Mutations in an antibody Fv modelled against a bacterial MazG-like protein

The target was a bacterial NTP pyrophosphohydrolase MazG-like domain-containing protein.

Target sequence: MDFQTIVTKAVGIRNKYSELEKKKYGKEWTKEQVMEGFVGDVGDLMKLVMSKSGIRNIDNVDEKLAHELSDCFWCVIVLAQKYGVNLEEAFMKSMEELEKRIAVETTA

Starting Fv, with heavy (HC) and light (LC) chains each numbered sequentially: VH: QVQLQQSGTELVMPGASVKMSCKASGYTFAHDYSHWVKQRPGQGLEWIGSIDMKDGEASHNEKFKGKATLTVDESSSTAYMQLSSLTSEDSAVYFCSRQRPFKDAMEYWGQGTSVTVSS VL: DIVLTQSPAILSVSPGERVSFSCRASQNVLDLLHWYQQRTNESPRLIIKYASRSESGIPSRFSGSGSGTDFTLSINSVESEDIADYYCQQAYELPETFGGGTKLELK

Predicted structure:
């Protein structure tokens, strides 16, 4: 499965929810609201990470962690689409820049 | 953590109005929805309506149009509900709740405001 | 309006038993069906969202299943702290609606 297939599925699901939101509310979630939702999901992820480290006691932590990581990933893909960012290109460029920096520092 | 604090118990006369509040504290979302839910003694939960905390646009259960008026003060993260023309049927506990942006469930709940309409 | 029919109205069980709560929607609500627990004199508490996703902090003995019109909440080994009323709620369309509730009691 390539990354474009993942993006297409994630955006497709978002579009279906947008249709329901328009029917229900007459408007869809804005990109700012998606960002706020992502911040909330990161907070939920933090609780699960703290449980894995023994700070919180949460049952079924592994299953919940997988779901929450998936939700966070979906949010990032949706945000990239709403802001017109090619996420794969941006990610690969960023990783290439980091590889170059790491190589320089290890030869210093 | 988000915490919702509702205003105190109301004992009121028939025909009067009451206005209750629900203030969020902690990390506050600018674009969440505030919901109001009625529960009569010994009975289930009934959705009254919701209001967008950012722009103040409300949706009401048709049963409560004209009975309940929903408003917000965005700067204090406080939602309000006014009940008018009170009757004994309005005696209930009224809960507020918050739905995070980009989510559908009522995740955070206040402690409830008890309203008693004297007969 | 979408009607949610919960059955039974009352569940009486012994500690350690498995219980199931039924919620039937009058039309397809996809997975936009949520479950709430309400202990006596307390506010409702979200326990299962989107039919099957447990909230963080909810014990593993709670699970949810179903989609469309038929939904089930299960507790695989009832504990005394689980004594409460349980409500399903649909967020598919306005007005949002709750089921009539199921009261869980210990024998």
């Amino acid at each position: 499965m390539d990354f474009q297939t993942i993006v297409t599925k994630a955006v497709g699901i978002r579009n279906k929810y947008s249709e329901l939101e328009k029917k229900k509310y007459g408007k869809e979630w804005t990109k700012e609201q998606v960002m706020e939702g992502f911040v909330g999901d990161v907070g939920d992820l933090m609780k699960l990470v703290m449980s894995k480290s023994g700070i919180r006691n949460i049952d079924n932590v592994d299953e919940k962690l997988a779901h929450e990581l998936s939700d966070c990933f979906w949010c990032v893909i949706v945000l990239a689409q709403k802001y017109g960012v090619n996420l794969e290109e941006a990610f690969m460029k960023s990783m290439e820049e980091l590889e170059k920096r790491i190589a320089v520092e290890t030869t210093a | 953590q988000v915490q919702l604090q509702q205003s105190g118990t109301e004992l009121v006369m028939p025909g009067a109005s009451v206005k209750m509040s629900c203030k969020a504290s902690g990390y506050t979302f600018a674009h969440d929805y505030s919901h109001w839910v009625k529960q009569r003694p010994g009975q289930g939960l009934e959705w009254i309506g919701s209001i967008d905390m950012k722009d103040g646009e409300a949706s009401h259960n048709e049963k409560f149009k004209g009975k309940a008026t929903l408003t917000v003060d965005e700067s204090s993260s406080t939602a309000y509900m006014q009940l008018s023309s009170l009757t004994s049927e309005d005696s209930a506990v009224y809960f507020c709740s918050r739905q995070r942006p980009f989510k559908d469930a009522m995740e955070y709940w206040g402690q409830g405001t008890s309203v008693t309409v004297s007969s | 309006d979408i009607v949610l029919t919960q059955s039974p109205a009352i569940l009486s069980v012994s500690p350690g038993e498995r219980v199931s709560f039924s919620c039937r929607a009058s039309q397809n609500v996809l997975d936009l069906l949520h479950w709430y627990q309400q202990r006596t004199n307390e506010s409702p508490r979200l326990i299962i969202k989107y039919a099957s996703r447990s909230e963080s902090g909810i014990p593993s003995r709670f699970s949810g299943s179903g989609s469309g019109t038929d939904f089930t909440l299960s507790i695989n080994s009832v504990e005394s702290e689980d004594i409460a009323d349980y409500y399903c709620q649909q967020a598919y369309e306005l007005p949002e609606t709750f089921g009539g509730g199921t009261k869980l009691e210990l024998k």

All structures and changes in binding were computed predictions, not measurements.

Step 1. HC F102->I was combined with LC L32->I. HC F102, in CDR-H3, lay among target R14, W29, V34, W74 and C75, and LC L32 rested against target Y17. As a result of the pair, predicted affinity was lost, and the starting design remained the reference. HC I102 retained only target W29 and V34, while LC I32 grazed target L20. The shorter, branched isoleucine probably filled the largely hydrophobic site around target W74 less well.

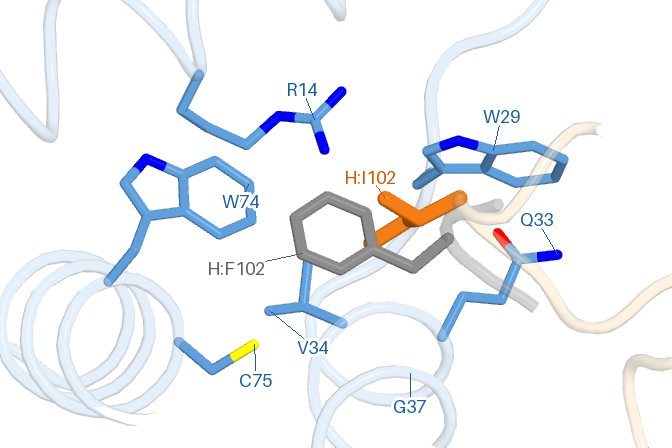
HC F102->I, with the old side chain gray, the new one orange, and target residues including W29, V34 and W74 blue. These views use one predicted model apiece and draw its polar contacts as dashes; a bond that most other predictions lack is treated as absent in the text.

Step 2. HC Q99->K and HC R100->S altered CDR-H3. The glutamine lightly touched target Y25 and W29; the arginine formed a salt bridge with target D44 and a hydrogen bond to the G40 backbone. With these mutations, the modelled complex seemed more loosely bound, and neither was kept. Serine made no stable contact, and lysine sat near target K24, so both lost bonds and charge repulsion may have contributed.

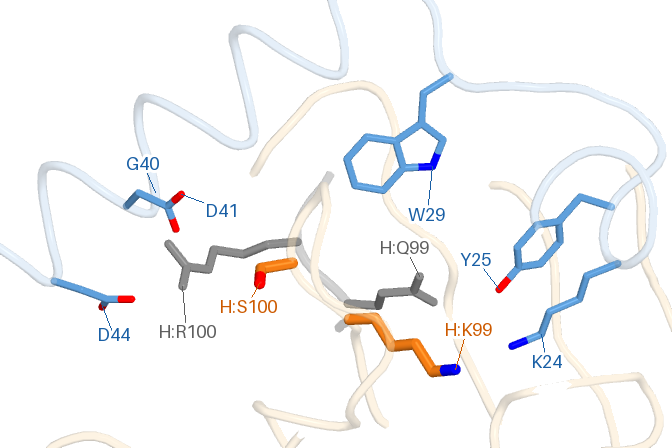
HC Q99->K and R100->S with target K24, Y25, W29, G40 and D44.

Step 3. HC Y27->D replaced a ring lying against target V39, and LC A91->S changed a residue whose backbone bonded to target K24. Predicted binding held, and the reference was unchanged. The aspartate had no lasting contact, suggesting that the ring was dispensable. The serine preserved the bond to target K24, as was reasonable for a main-chain interaction.

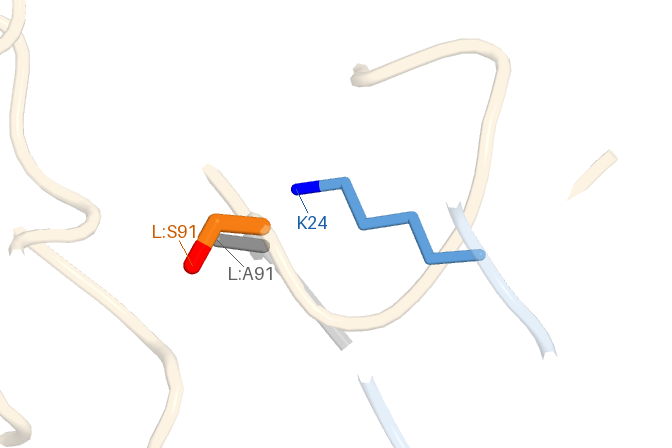
LC A91->S beside target K24.

Step 4. LC L30->Q and LC D31->E changed CDR-L1 residues that only brushed target L20 and Y17, respectively. Computed affinity was lost as a result, and the pair was dropped. Glutamine still skimmed target L20, and glutamate found no steady partner. Elsewhere, HC H31 lost hydrogen bonds to target Q33 and E36, but the local contacts offered little explanation.

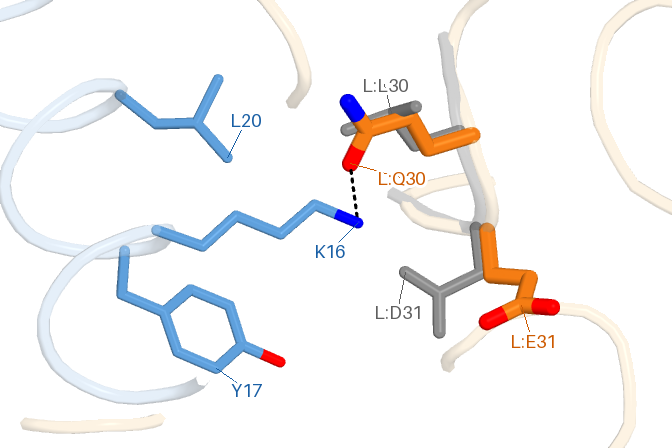
LC L30->Q and D31->E near target K16, Y17 and L20.

Step 5. HC D52->N neutralized a salt-bridge partner of target K27, and HC Q99->N shortened a side chain bordering target Y25 and W29. The predicted complex seemed just as tightly bound, so the reference stood. Both asparagines made only glancing contacts, and LC S56 settled against target I58. The bridge appeared expendable, perhaps because HC D55 and E57 also paired with target K27.

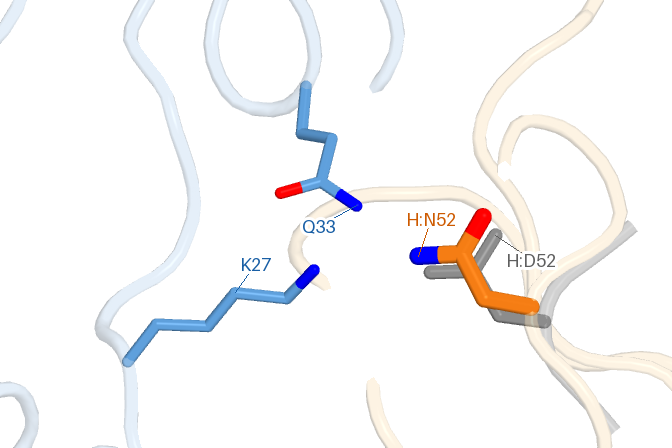
HC D52->N with target K27 and Q33.

Step 6. HC Y27->F removed the hydroxyl from the ring touching target V39, and HC D55->L replaced another partner of target K27. Modelled binding held, and neither mutation was adopted. Phenylalanine kept the V39 contact, whereas leucine only grazed K27 and the HC D52 bridge also disappeared. Target K27 apparently did not need the whole acidic cluster of CDR-H2.

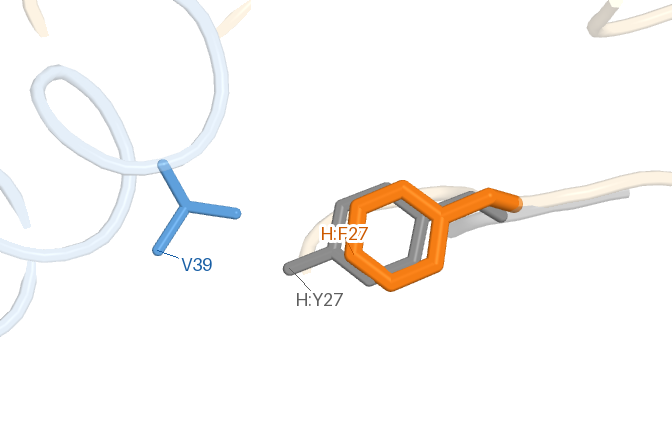
HC Y27->F beside target V39.

Step 7. HC Y33->I accompanied HC F102->M. The tyrosine lay against target Y25 and W29, and the phenylalanine against target R14, W29, V34, W74 and C75. Predicted affinity was gained, and this variant became the reference. Methionine contacted target W29, Q33, V34, G37 and W74, while isoleucine only skimmed Y25 and W29. LC S54 and Y92 gained hydrogen bonds to target K64 and K23, respectively. A flexible, unbranched methionine plausibly fitted the site while still reaching W74, unlike the isoleucine of step 1, although neither mutation was tested alone.

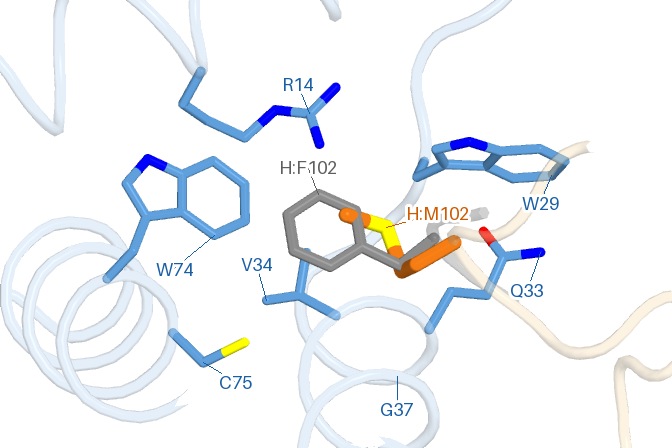
HC F102->M among target W29, Q33, V34, G37 and W74.

Step 8. LC S56->F was paired with LC L94->H. The serine made marginal contact with target I58 and K64, and the leucine leaned on target K24. With both mutations, the modelled complex seemed more tightly bound, and both were carried forward. Phenylalanine spread across target D44, K47, L48, I58 and K64, and histidine met target K24 and Y25. HC I33 and Q99 also engaged target Y25, and HC D104 bridged to K24. Covering aliphatic surface with a ring, which serine could not do, was a likely contributor.

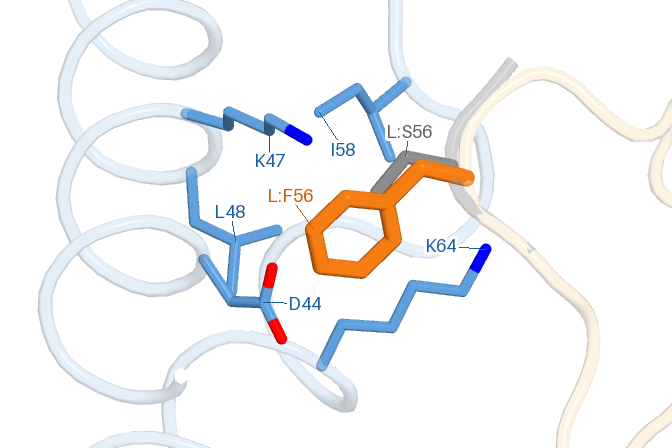
LC S56->F with target D44, K47, L48, I58 and K64.

Step 9. HC F29->Y and HC M102->P were introduced together. The phenylalanine covered target E36, V39 and G40, and the methionine occupied the site lined by target W29, V34 and W74. Predicted binding worsened sharply, and the step 8 reference was retained. Of their predecessors' contacts, tyrosine kept only V39 and proline only W29; HC R100 also lost its bond to target G40. Proline probably left the site largely empty and may have distorted CDR-H3.

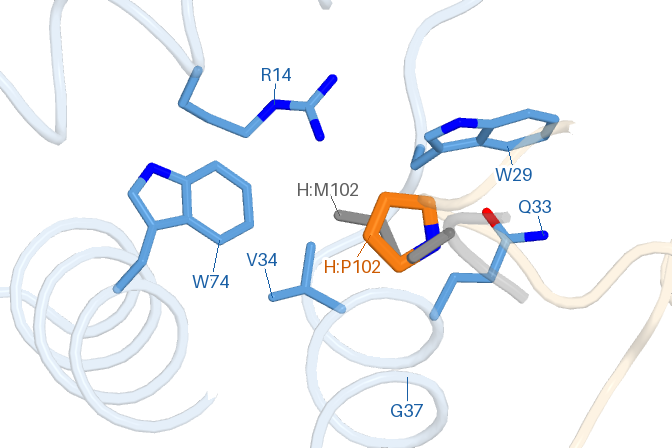
HC M102->P among target W29, Q33, V34, G37 and W74.

Step 10. LC R53->Q came with LC E93->G. In the reference, the arginine formed a salt bridge with target E63 and a hydrogen bond with H67, while the glutamate scarcely reached target K23 and K24. Computed affinity was neither gained nor lost, and the reference stayed. Glutamine merely brushed target H67, as glycine did K24, implying that the arginine's polar contacts added little net benefit.

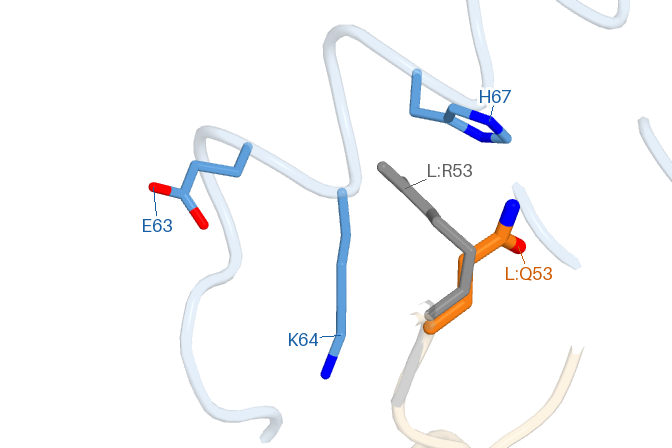
LC R53->Q near target E63, K64 and H67.

Step 11. LC L30->I altered a residue now resting on target L20, and LC E55->V one at the fringe of target K64. The predicted complex seemed more loosely bound, and the pair was discarded. Isoleucine maintained the L20 contact, but valine had no stable partner. LC R53 and S54 lost hydrogen bonds to target H67 and K64, and LC F56 exchanged target D44 for S51. A shift in CDR-L2 may have been responsible.

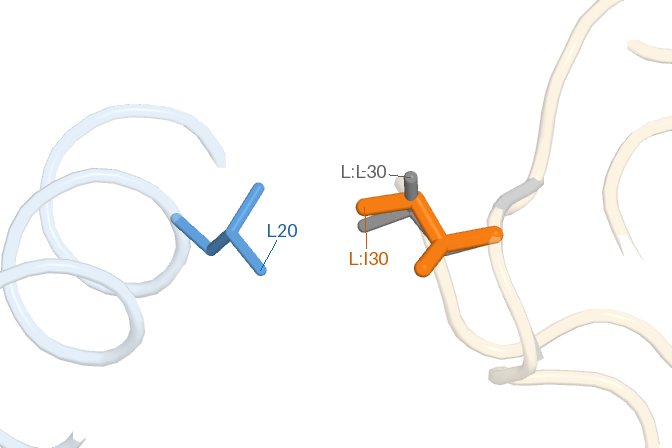
LC L30->I beside target L20.

Step 12. HC D52->I and HC D104->T replaced aspartates, the first just reaching target Q33 and the second forming a salt bridge with target K24. Predicted binding improved, making this variant the reference. Neither new side chain touched the target steadily, and an HC H31 hydrogen bond moved from target Q33 to E36. The contacts did not explain the gain, though shedding negative charge against a partly acidic surface might have helped.

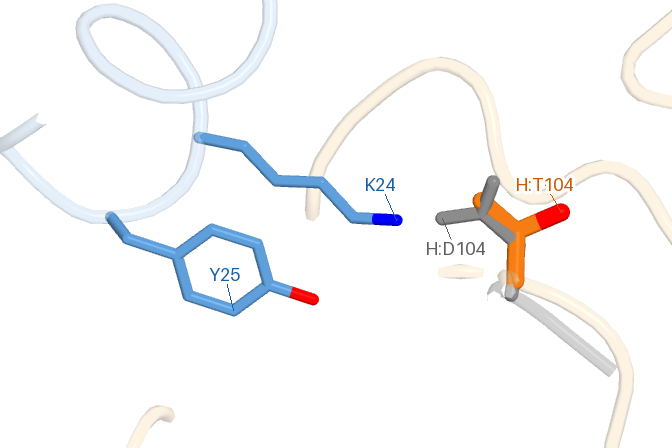
HC D104->T with target K24 and Y25.

Step 13. LC L32->A trimmed a residue grazing target L20, and LC E96->H replaced a salt-bridge partner of target K24. As a result, modelled affinity was lost, and neither was retained. Alanine made no persistent contact, histidine offered K24 only a hydrogen bond, and LC F56 slipped off target I58. With HC D104 already gone, target K24 may have depended on the glutamate to balance its charge.

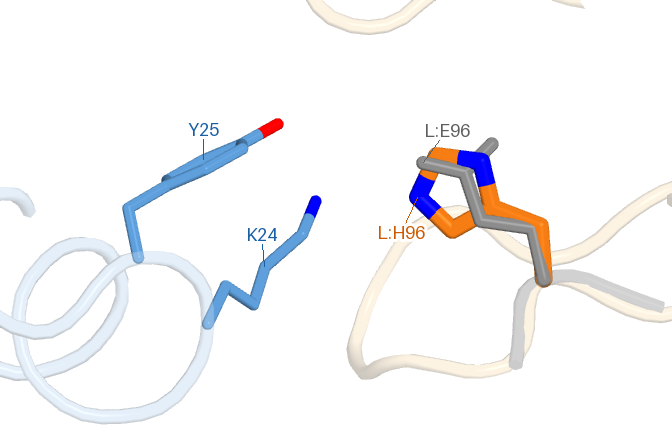
LC E96->H with target K24 and Y25.

Step 14. HC F29->Y recurred, now with HC A30->K. The ring lay over target E36, V39 and G40, and the alanine backbone bonded to E36. The computed complex seemed just as tightly bound, leaving the reference in place. Tyrosine contacted E36 and V39 and hydrogen-bonded to the G40 backbone, while lysine preserved the main-chain bond. This tolerance pointed to proline as the likelier cause of the loss in step 9.

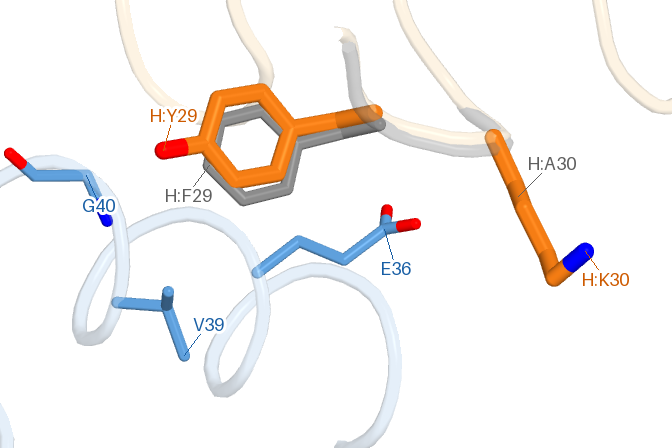
HC F29->Y and A30->K against target E36, V39 and G40.

Step 15. HC R100->K was made with LC A91->G. The arginine engaged target D44 and the G40 backbone, and the alanine main chain bonded to target K24. Predicted binding worsened, and the reference was kept. Glycine retained its bond, and lysine bridged to D44 but no longer bonded to G40. Together with step 2, this suggested that arginine's guanidinium group supplied more than charge, although added flexibility from glycine could not be excluded.

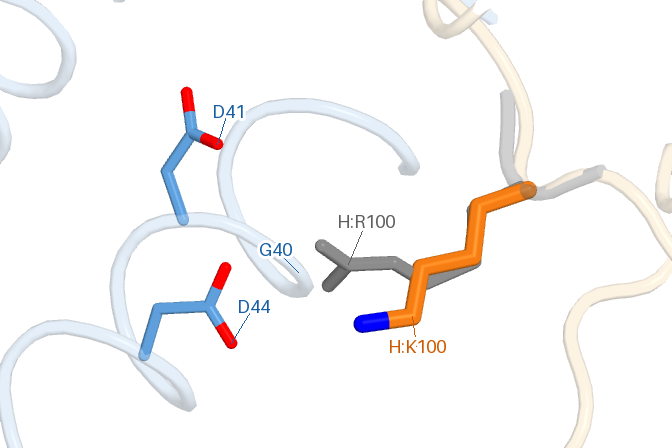
HC R100->K with target G40, D41 and D44.

Step 16. HC F29->L replaced the ring over target E36, V39 and G40, and HC P101->K replaced a proline touching target E36. Much predicted affinity was lost, and both were rejected. Leucine retained only E36, while lysine contacted target W29, Q33 and E36. HC A30 lost its bond to E36, and HC M102 left Q33 and met target R14. Proline's rigidity may have organized CDR-H3 in a way that lysine's wider contacts could not replace.

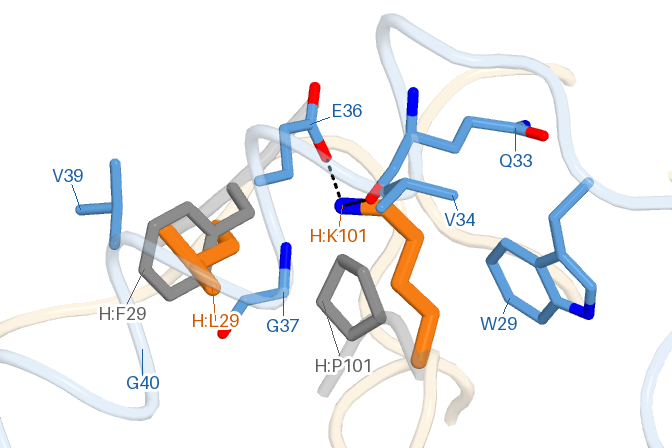
HC P101->K and F29->L with target W29, Q33, E36, V39 and G40.

Step 17. HC F29->M changed the same ring over target E36, V39 and G40, alongside LC E93->S at the edge of target K24. The modelled complex seemed as tightly bound as the reference, which was unchanged. Methionine covered E36 and V39, serine stayed peripheral, and HC A30 lost its bond to E36. Neither that bond nor an aromatic ring at HC position 29 appeared essential.

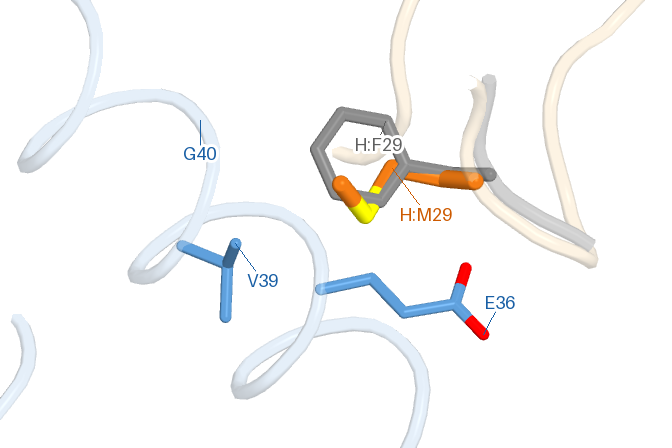
HC F29->M against target E36, V39 and G40.

Step 18. HC P101->Y was combined with LC L30->F. The proline rested on target E36, and the leucine lightly touched target L20. Predicted binding worsened greatly, and the pair was not kept. Tyrosine lay against target W29 and Q33 instead, and phenylalanine found no stable contact. HC A30, I33 and M102 lost interactions with target E36, W29 and Q33, respectively. As in step 16, replacing the proline probably unsettled the neighbouring HC contacts.

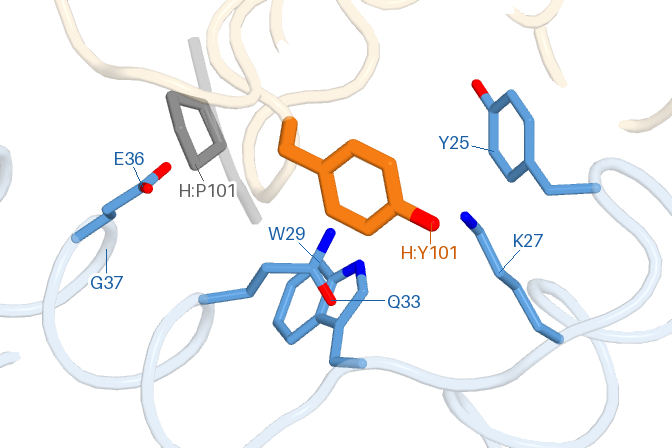
HC P101->Y among target Y25, W29, Q33 and E36.

The best design was that of step 12, carrying HC Y33->I, D52->I, F102->M and D104->T with LC S56->F and L94->H. It was predicted to bind far better than the starting Fv, and its interface was modelled with confidence.

Final sequence: VH: QVQLQQSGTELVMPGASVKMSCKASGYTFAHDISHWVKQRPGQGLEWIGSIIMKDGEASHNEKFKGKATLTVDESSSTAYMQLSSLTSEDSAVYFCSRQRPMKTAMEYWGQGTSVTVSS VL: DIVLTQSPAILSVSPGERVSFSCRASQNVLDLLHWYQQRTNESPRLIIKYASRSEFGIPSRFSGSGSGTDFTLSINSVESEDIADYYCQQAYEHPETFGGGTKLELK

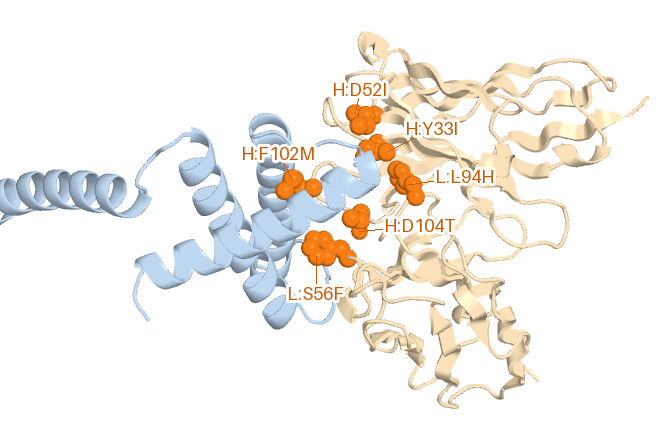
The final complex, with the target pale blue, the Fv pale orange and side chains differing from the start as orange spheres.

Because mutations came in pairs, preferences at single positions remained inferences. The predictions favored a CDR-H3 with arginine at HC 100 to engage target D44 and the G40 backbone, proline at HC 101, and a long, flexible hydrophobic residue, methionine, at HC 102 between target W29, V34 and W74. On the LC, they favored an aromatic ring at 56 over target L48 and I58, histidine at 94 against target K24 and Y25, and glutamate at 96 opposite K24. HC position 29 accepted phenylalanine, tyrosine or methionine over target E36 and V39. HC H31 and K103 engaged target E36 and D41, respectively, but were never varied.

The ring at HC 27 and the charges at HC 52, 55 and 104 and LC 53 and 93 appeared dispensable. The predictions argued most strongly against replacing HC P101 or placing proline at HC 102. They also disfavored variants with isoleucine at HC 102, lysine at HC 99 near target K24, or replacement of HC R100 or LC E96. Every variant altering LC L30, D31, L32 or E55 fared worse as well, for less evident reasons.